The target is a bacterial VOC family protein.

Target sequence: MSRIFGAVRQNGYVVRDIDAAMKHWVEVIGVGPWFYIDRVQTDWFSHRGKESAVEMSIALANSGDLQIELIQQRNDAPSMYKEFLDAGREGLQHVAFWSTDYQSLYDRALGLGYRIGHEGQIGGPQGRFAYFDTEAHPDTIVEISDISGAKGAFFEHIRRKAMDWDGTDPIRPVTR

Starting minibinder sequence: SELEEIAAEAQELLDEGGDTDEQQDEAFDIVIELAQWLNANEELSDEEEAIIDEIKDLFDQAMPNVDIEDLLSIML

Folding the sequences together gives this model.
């Protein structure tokens, strides 16, 4: 684990076809169940300091304590997801660290020389997240995420549903 | 109705009591059912709004450390 950020808790994938990606993860890799959000509602979202109207679908599942996130951006709004795709990339876009003291970790990361690429909030004031863009390598970046509120409760639910999953009901739409 | 069935599930969960991981997991399952129903039903009657408020009140009693409105904002 990182001596600064703790354990990696999520590997995030940006994909062009989230339905095909979920199917592959279920049928080939054997990871599930997947909680699917067709349209993510951000409380706010900022790309490089400017408000952005990003629209995305997200699928979440756990492989033990490691969460796998699949993201398909649905529009052309500015984001690091769109930058990744425009650079000809598809696949592992971020590794994420989770915190119950998010502001302290955020300030520490800035003090280490990290800069924000994009950031936002999902599920109220305890649902902030930030993606950095100062890695030595541009293709896979670091995210920090606040899990002290409703988002963290949802992530824990996903982890628990994976613990004895028998392969049935593999894709579980949350929003429809 | 399906909404009345969700409310009945929430009342049963609260009546069982407890503070176990299993109870929290069941409460979360109920919120997912509510979110799915809300996403499928855009125009709400006064009666439906009252039942939804009842489900939210029952959830708040079952999971007092999680804000139901914050949780629904993820799912809606």
């Amino acid at each position: 684990m990182s001596r600064i950020f703790g354990a990696v808790r999520q590997n995030g994938y940006v994909v062009r076809d989230i339905d095909a990606a979920m199917k592959h993860w279920v049928e080939v890799i054997g990871v599930g169940p997947w909680f699917y959000i067709d349209r993510v509602q951000t409380d706010w979202f900022s790309h490089r300091g400017k408000e952005s109207a990003v629209e995305m679908s997200i699928a979440l599942a756990n492989s033990g304590d490691l969460q796998i996130e699949l993201i398909q951006q649905r529009n052309d709004a500015p984001s690091m997801y769109k930058e990744f795709l425009d650079a000809g990339r598809e696949g592992l876009q971020h590794v994420a660290f989770w915190s119950t003291d998010y502001q302290s970790l955020y300030d520490r990361a800035l003090g280490l020389g990290y800069r924000i690429g994009h950031e936002g909030q999902i599920g109220g004031p305890q649902g902030r997240f930030a993606y950095f863009d100062t890695e030595a390598h541009p293709d896979t970046i670091v995210e920090i995420s606040d899990i002290s509120g409703a988002k963290g409760a949802f992530f824990e639910h996903i982890r628990r549903k994976a613990m004895d999953w028998d392969g049935t009901d593999p894709i579980r739409p949350v929003t429809r | 109705s399906e909404l009345e069935e969700i409310a009945a599930e929430a009342q049963e969960l609260l009546d069982e009591g407890g503070d176990t991981d299993e109870q929290q997991d069941e409460a979360f399952d109920i919120v997912i059912e509510l979110a799915q129903w809300l996403n499928a039903n855009e125009e709400l009657s006064d009666e439906e709004e009252a039942i939804i408020d009842e489900i939210k009140d029952l959830f708040d009693q079952a999971m007092p450390n999680v804000d139901i409105e914050d949780l629904l904002s993820i799912m809606l």

All structures and outcomes here were computed rather than measured, with the effect of each mutation inferred from a prediction of the complex.

The first mutant carried I32A, and computed binding fell sharply relative to the starting design. Ile32, in the binder's second helix, had packed against the target's Phe35, whereas alanine made no lasting contact. Nearby, the binder's Asp29 lost its hydrogen bond to the target's His157 and its salt bridge to Lys161. Removing most of a hydrophobic side chain probably left a gap that unsettled this stretch of helix. The starting design remained the current lead.

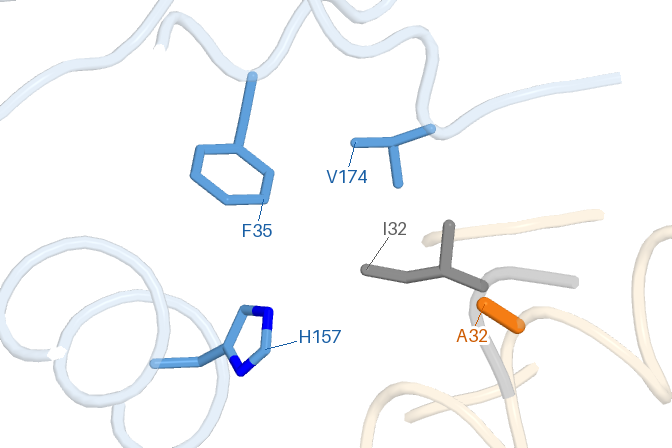
I32A near the target's Phe35, His157 and Val174, with the old side chain in gray, the new one in orange and target residues in blue. These views use one predicted model apiece and draw its polar contacts as dashes; the text goes by what most predictions agree on, which may be fewer bonds.

Combining D29R, I32F and S73V sent computed binding far down. On the binder, Phe32 reached beyond the target's Phe35 to Phe154, His157 and Val174, and Val73 settled against the target's Gly123. Arg29, however, kept neither of the aspartate's polar contacts. Placing a positive charge near the target's Lys161 was a plausible cause, although the three mutations could not be judged separately. None was kept.

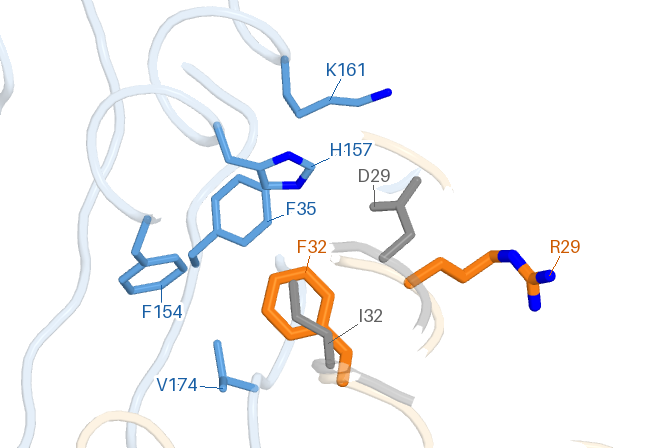
I32F and D29R, shown with the target's Phe35, Phe154, His157, Lys161 and Val174.

With D70E, S73L and L76Y together, computed binding went down. Asp70, in the binder's fourth helix, had rested on the target's Gly123 and Gly124, but the longer glutamate only grazed that loop. The binder's Leu73 picked up packing on Gly123, and its Tyr76 lay against the target's Arg176 and formed a backbone hydrogen bond with it. Meanwhile, the binder's Val66 left the target's Ala150 and Ala153. The new contacts apparently did not offset those lost, and the set was dropped.

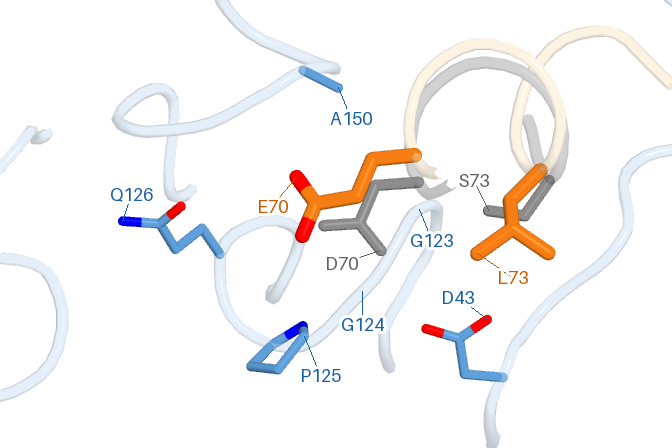
D70E and S73L beside the target's Asp43, Gly123 to Gln126, and Ala150.

A35L lowered computed binding. In the binder's second helix, both alanine and leucine merely brushed the target's Val174, so the added bulk bought no packing. The binder's Asp29 also lost its hydrogen bond to the target's His157, perhaps because the helix shifted to make room. Alanine stayed.

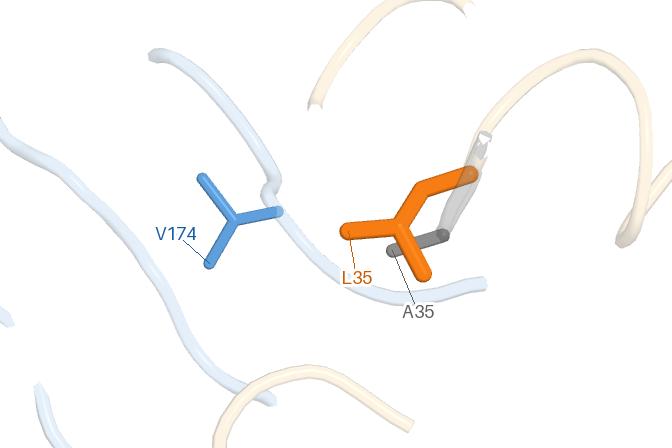
A35L next to the target's Val174.

M75N brought a large drop in computed binding. Near the end of the binder's fourth helix, Met75 had packed on the target's Phe154 and Val174, a hydrophobic pair well suited to its flexible, nonpolar side chain. Asparagine instead contacted the target's Ile37, Val40 and Gln41 and hydrogen-bonded to the backbone of Arg39. The binder's Val66 also lost its packing. The polar contact seemed a poor exchange for the hydrophobic ones, and methionine was retained.

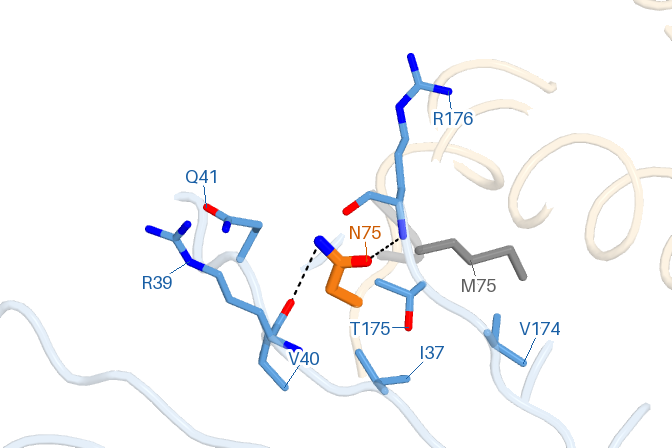
M75N among the target's Ile37, Arg39 to Gln41, and Val174 to Arg176.

Computed binding declined with L71F. Leu71, in the binder's fourth helix, had touched the target's Ala150, while the new ring leaned on the target's Phe154. At the same time, the binder's Phe28 and Ile74 both lost contact with Phe154, suggesting that the ring displaced its own neighbors from a surface they already covered. The starting design was still the current lead.

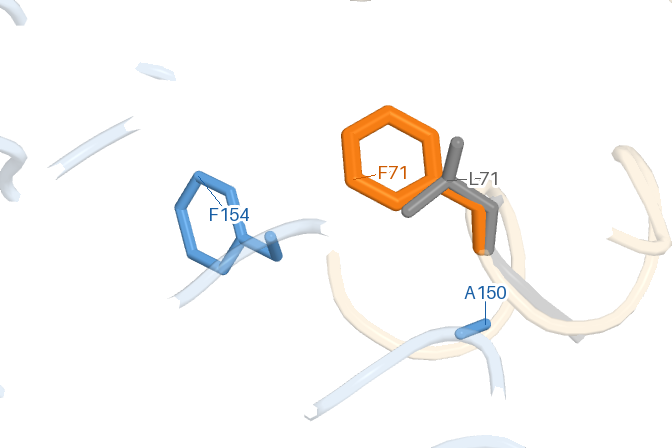
L71F with the target's Ala150 and Phe154.

The next mutant, L76V, raised computed binding. This is the binder's last residue, and leucine and valine alike only skimmed the target's Gln41. The gains came elsewhere: the binder's Glu2 formed a salt bridge with the target's Arg176, its Gln36 packed on the target's Val174, and its Asn39 hydrogen-bonded to the backbone of that valine. A smaller terminal side chain may have let the binder sit better against the target's C-terminal tail. This mutant became the current lead.

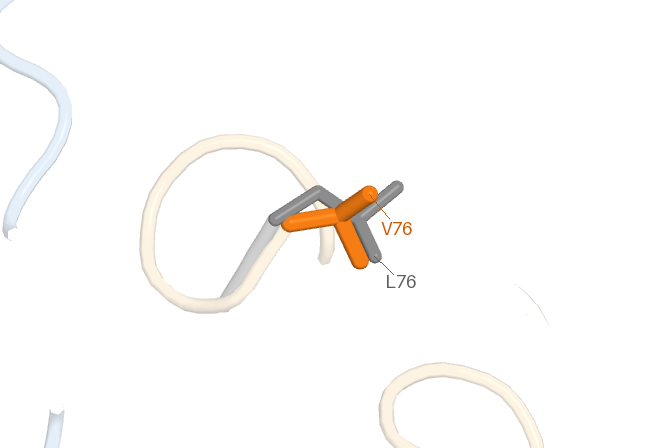
L76V, with no target residue near enough to be drawn.

Adding D29E, V31A and L44T pushed computed binding up. The binder's Glu29 preserved the salt bridge to the target's Lys161 with a longer side chain, while binder positions 31 and 44 had no stable target contact before or after. The binder's Gln24 gained a hydrogen bond to the target's Arg160, but its Asp21 lost a salt bridge to that arginine, and some packing on the target's Ala150 and Ala153 disappeared. These exchanges did not clearly explain the gain or single out one mutation. All three entered the current lead.

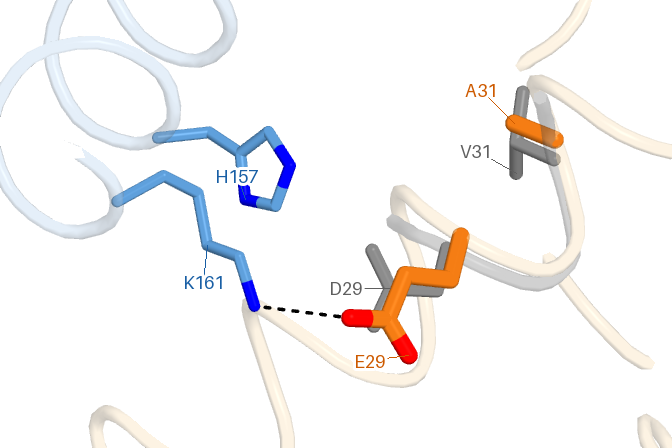
D29E and V31A, drawn with the target's His157 and Lys161.

Computed binding rose with G18T. Neither residue engaged the target from this binder loop, which precedes the second helix. The binder's Asp25 gained packing on the target's Lys161, while its Gln24 lost the hydrogen bond to the target's Arg160. Threonine allows fewer backbone shapes than glycine and may have steadied the loop, though the contacts alone did not account for the result. G18T was carried forward in the current lead.

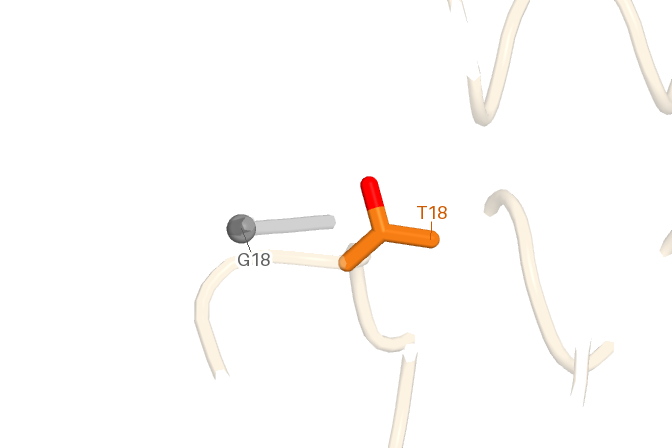
G18T, which has no target residue within drawing range.

F28I left computed binding about level. Phe28, in the binder's second helix, had covered the target's Ala153, Phe154 and His157; isoleucine kept Ala153 and His157 but no longer touched Phe154. The binder's Val66 and Leu71 regained packing on the target's Ala153 and Ala150, respectively, which may have compensated. An aromatic ring thus seemed dispensable here, but the current lead kept Phe28.

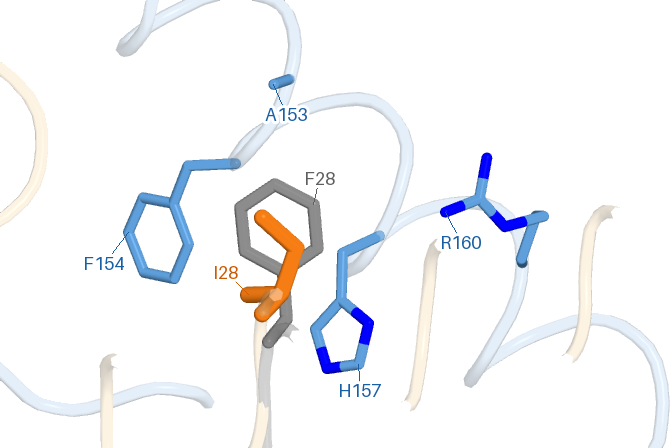
F28I facing the target's Ala153, Phe154, His157 and Arg160.

Under Q36Y, computed binding went down. Gln36, in the binder's second helix, had lain along the target's Val174 to Arg176, with a hydrogen bond to the backbone of Pro173 and a main-chain hydrogen bond to Val174. Tyrosine kept the Pro173 bond and added packing, but the main-chain bond was lost, as was the salt bridge from the binder's Glu2 to Arg176. The bulky ring probably disturbed the fit of the target's tail, so glutamine stayed.

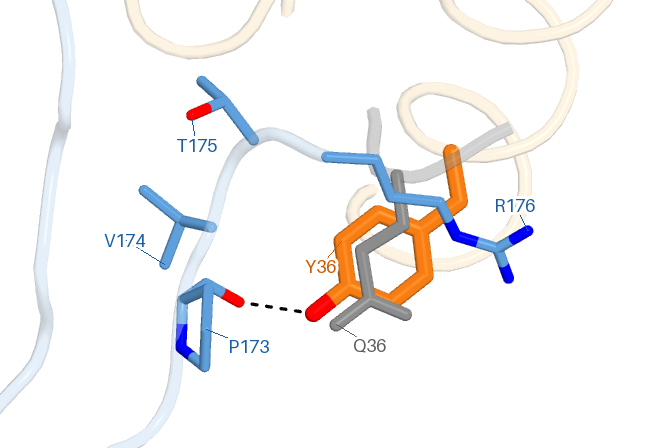
Q36Y alongside the target's Pro173 to Arg176.

Together, F28W, N39V and S73Y caused a steep fall in computed binding. The prediction could not place this binder reliably, so no new contacts could be read. Tryptophan might have crowded the target's Ala153, Phe154 and His157, and tyrosine added bulk where the binder's Ser73 had only skirted the target. Valine also lacks the amide with which the binder's Asn39 could bond to the target's Val174 backbone. Any of these might have contributed, and all were discarded.

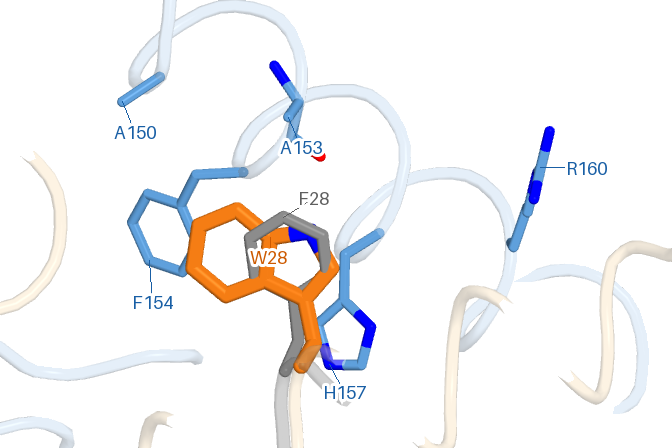
F28W with the target's Ala150, Ala153, Phe154, His157 and Arg160.

D70T reduced computed binding. The binder's threonine kept the aspartate's contact with the target's Gly123 and added Ala150. Farther away, however, the binder's Glu2 lost its salt bridge to the target's Arg176, and its Gln36 lost packing on the target's Thr175 and Arg176. The branched side chain may have nudged the binder at the expense of its hold on the tail. The current lead was unchanged.

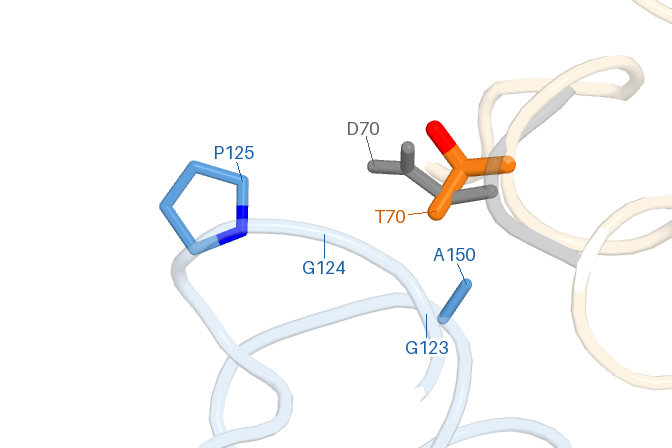
D70T near the target's Gly123, Gly124, Pro125 and Ala150.

A mutant with D21P, E29D and E43D showed lower computed binding. The binder's Pro21 still packed on the target's Arg160, its Asp29 still paired with the target's Lys161, and its position 43 stayed clear of the interface. The visible loss was the packing of the binder's Met75 on the target's Phe154. Which mutation caused this was unclear, and none was adopted.

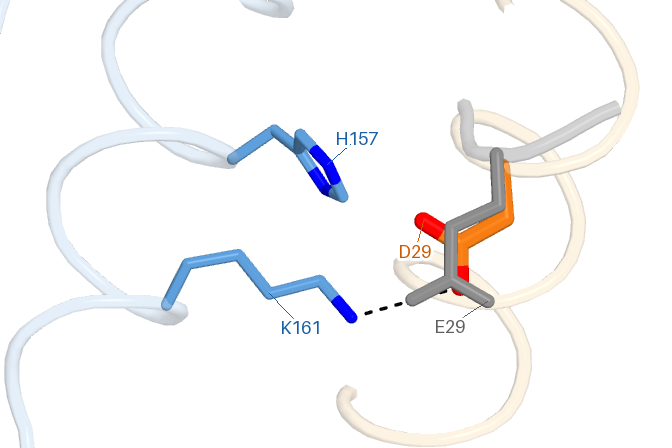
E29D with the target's His157 and Lys161.

Computed binding hardly moved with E33D. Both acids, in the binder's second helix, made only glancing contact with the target's Arg176, so shortening the side chain presumably cost little. The current lead kept Glu33.

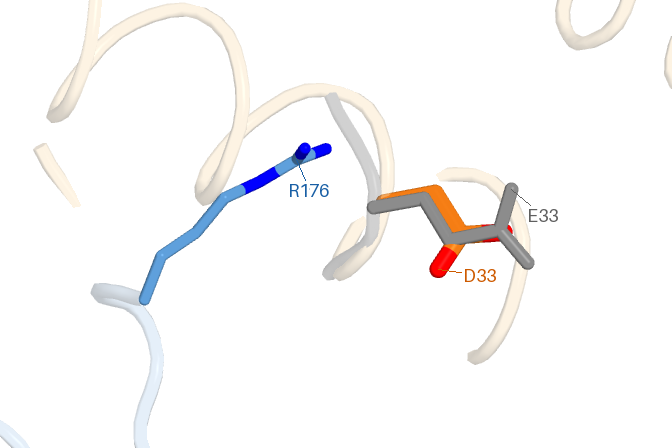
E33D beside the target's Arg176.

D70N likewise gave essentially unchanged computed binding. The binder's asparagine packed on the target's Gly123, as aspartate had, and also on Gly124. Since asparagine is close to aspartate in shape but neutral, while threonine had fared worse, shape appeared to matter more than charge here. The mutation was not carried forward.

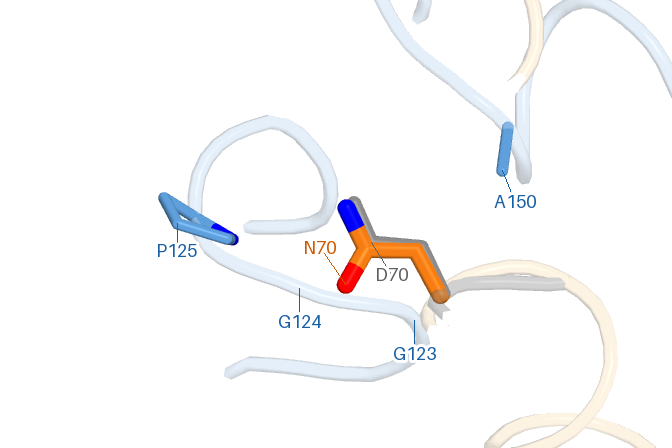
D70N near the target's Gly123, Gly124, Pro125 and Ala150.

The best design was therefore the current lead, carrying G18T, D29E, V31A, L44T and L76V. Its computed binding was far above that of the starting design, and its interface was predicted with confidence.

Final sequence: SELEEIAAEAQELLDEGTDTDEQQDEAFEIAIELAQWLNANEETSDEEEAIIDEIKDLFDQAMPNVDIEDLLSIMV

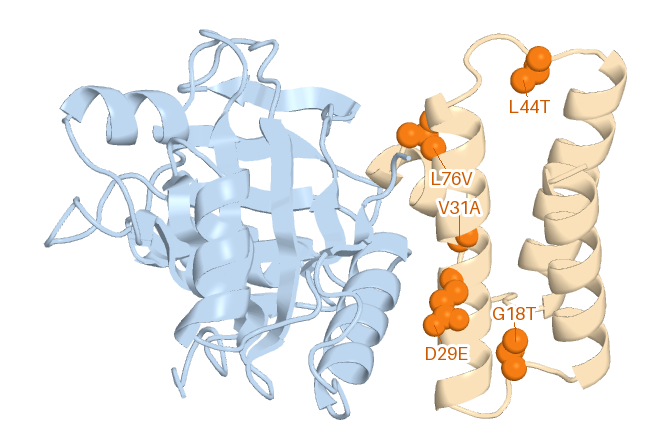
The final complex, with the target in pale blue, the binder in pale orange and side chains that differ from the start as orange spheres.

For this target, the predictions favored a hydrophobic center with polar edges. The binder's Ile32 covered the target's Phe35, while its Phe28, Leu71, Ile74 and Met75 gathered around the target's Phe154, with Val66 on the target's Ala150. Position 32 needed more than alanine and position 75 preferred methionine to a short polar residue, whereas position 28 accepted phenylalanine or isoleucine. At one edge, the binder's acidic Asp25 and Glu29 complemented the target's His157, Arg160 and Lys161. At another, its Gln36 and Asn39 hydrogen-bonded to the backbone of the target's tail, and its Glu2 paired with the target's Arg176. Aspartate or asparagine at binder position 70 suited the target's Gly123 loop.

The predictions disfavored extra bulk at binder positions 35, 36 and 71, threonine at 70 and, less certainly, a positive charge at 29. They favored leaving the central hydrophobic contacts intact and adjusting the periphery, as with Thr18 and Val76, where residues with little or no target contact still improved computed binding.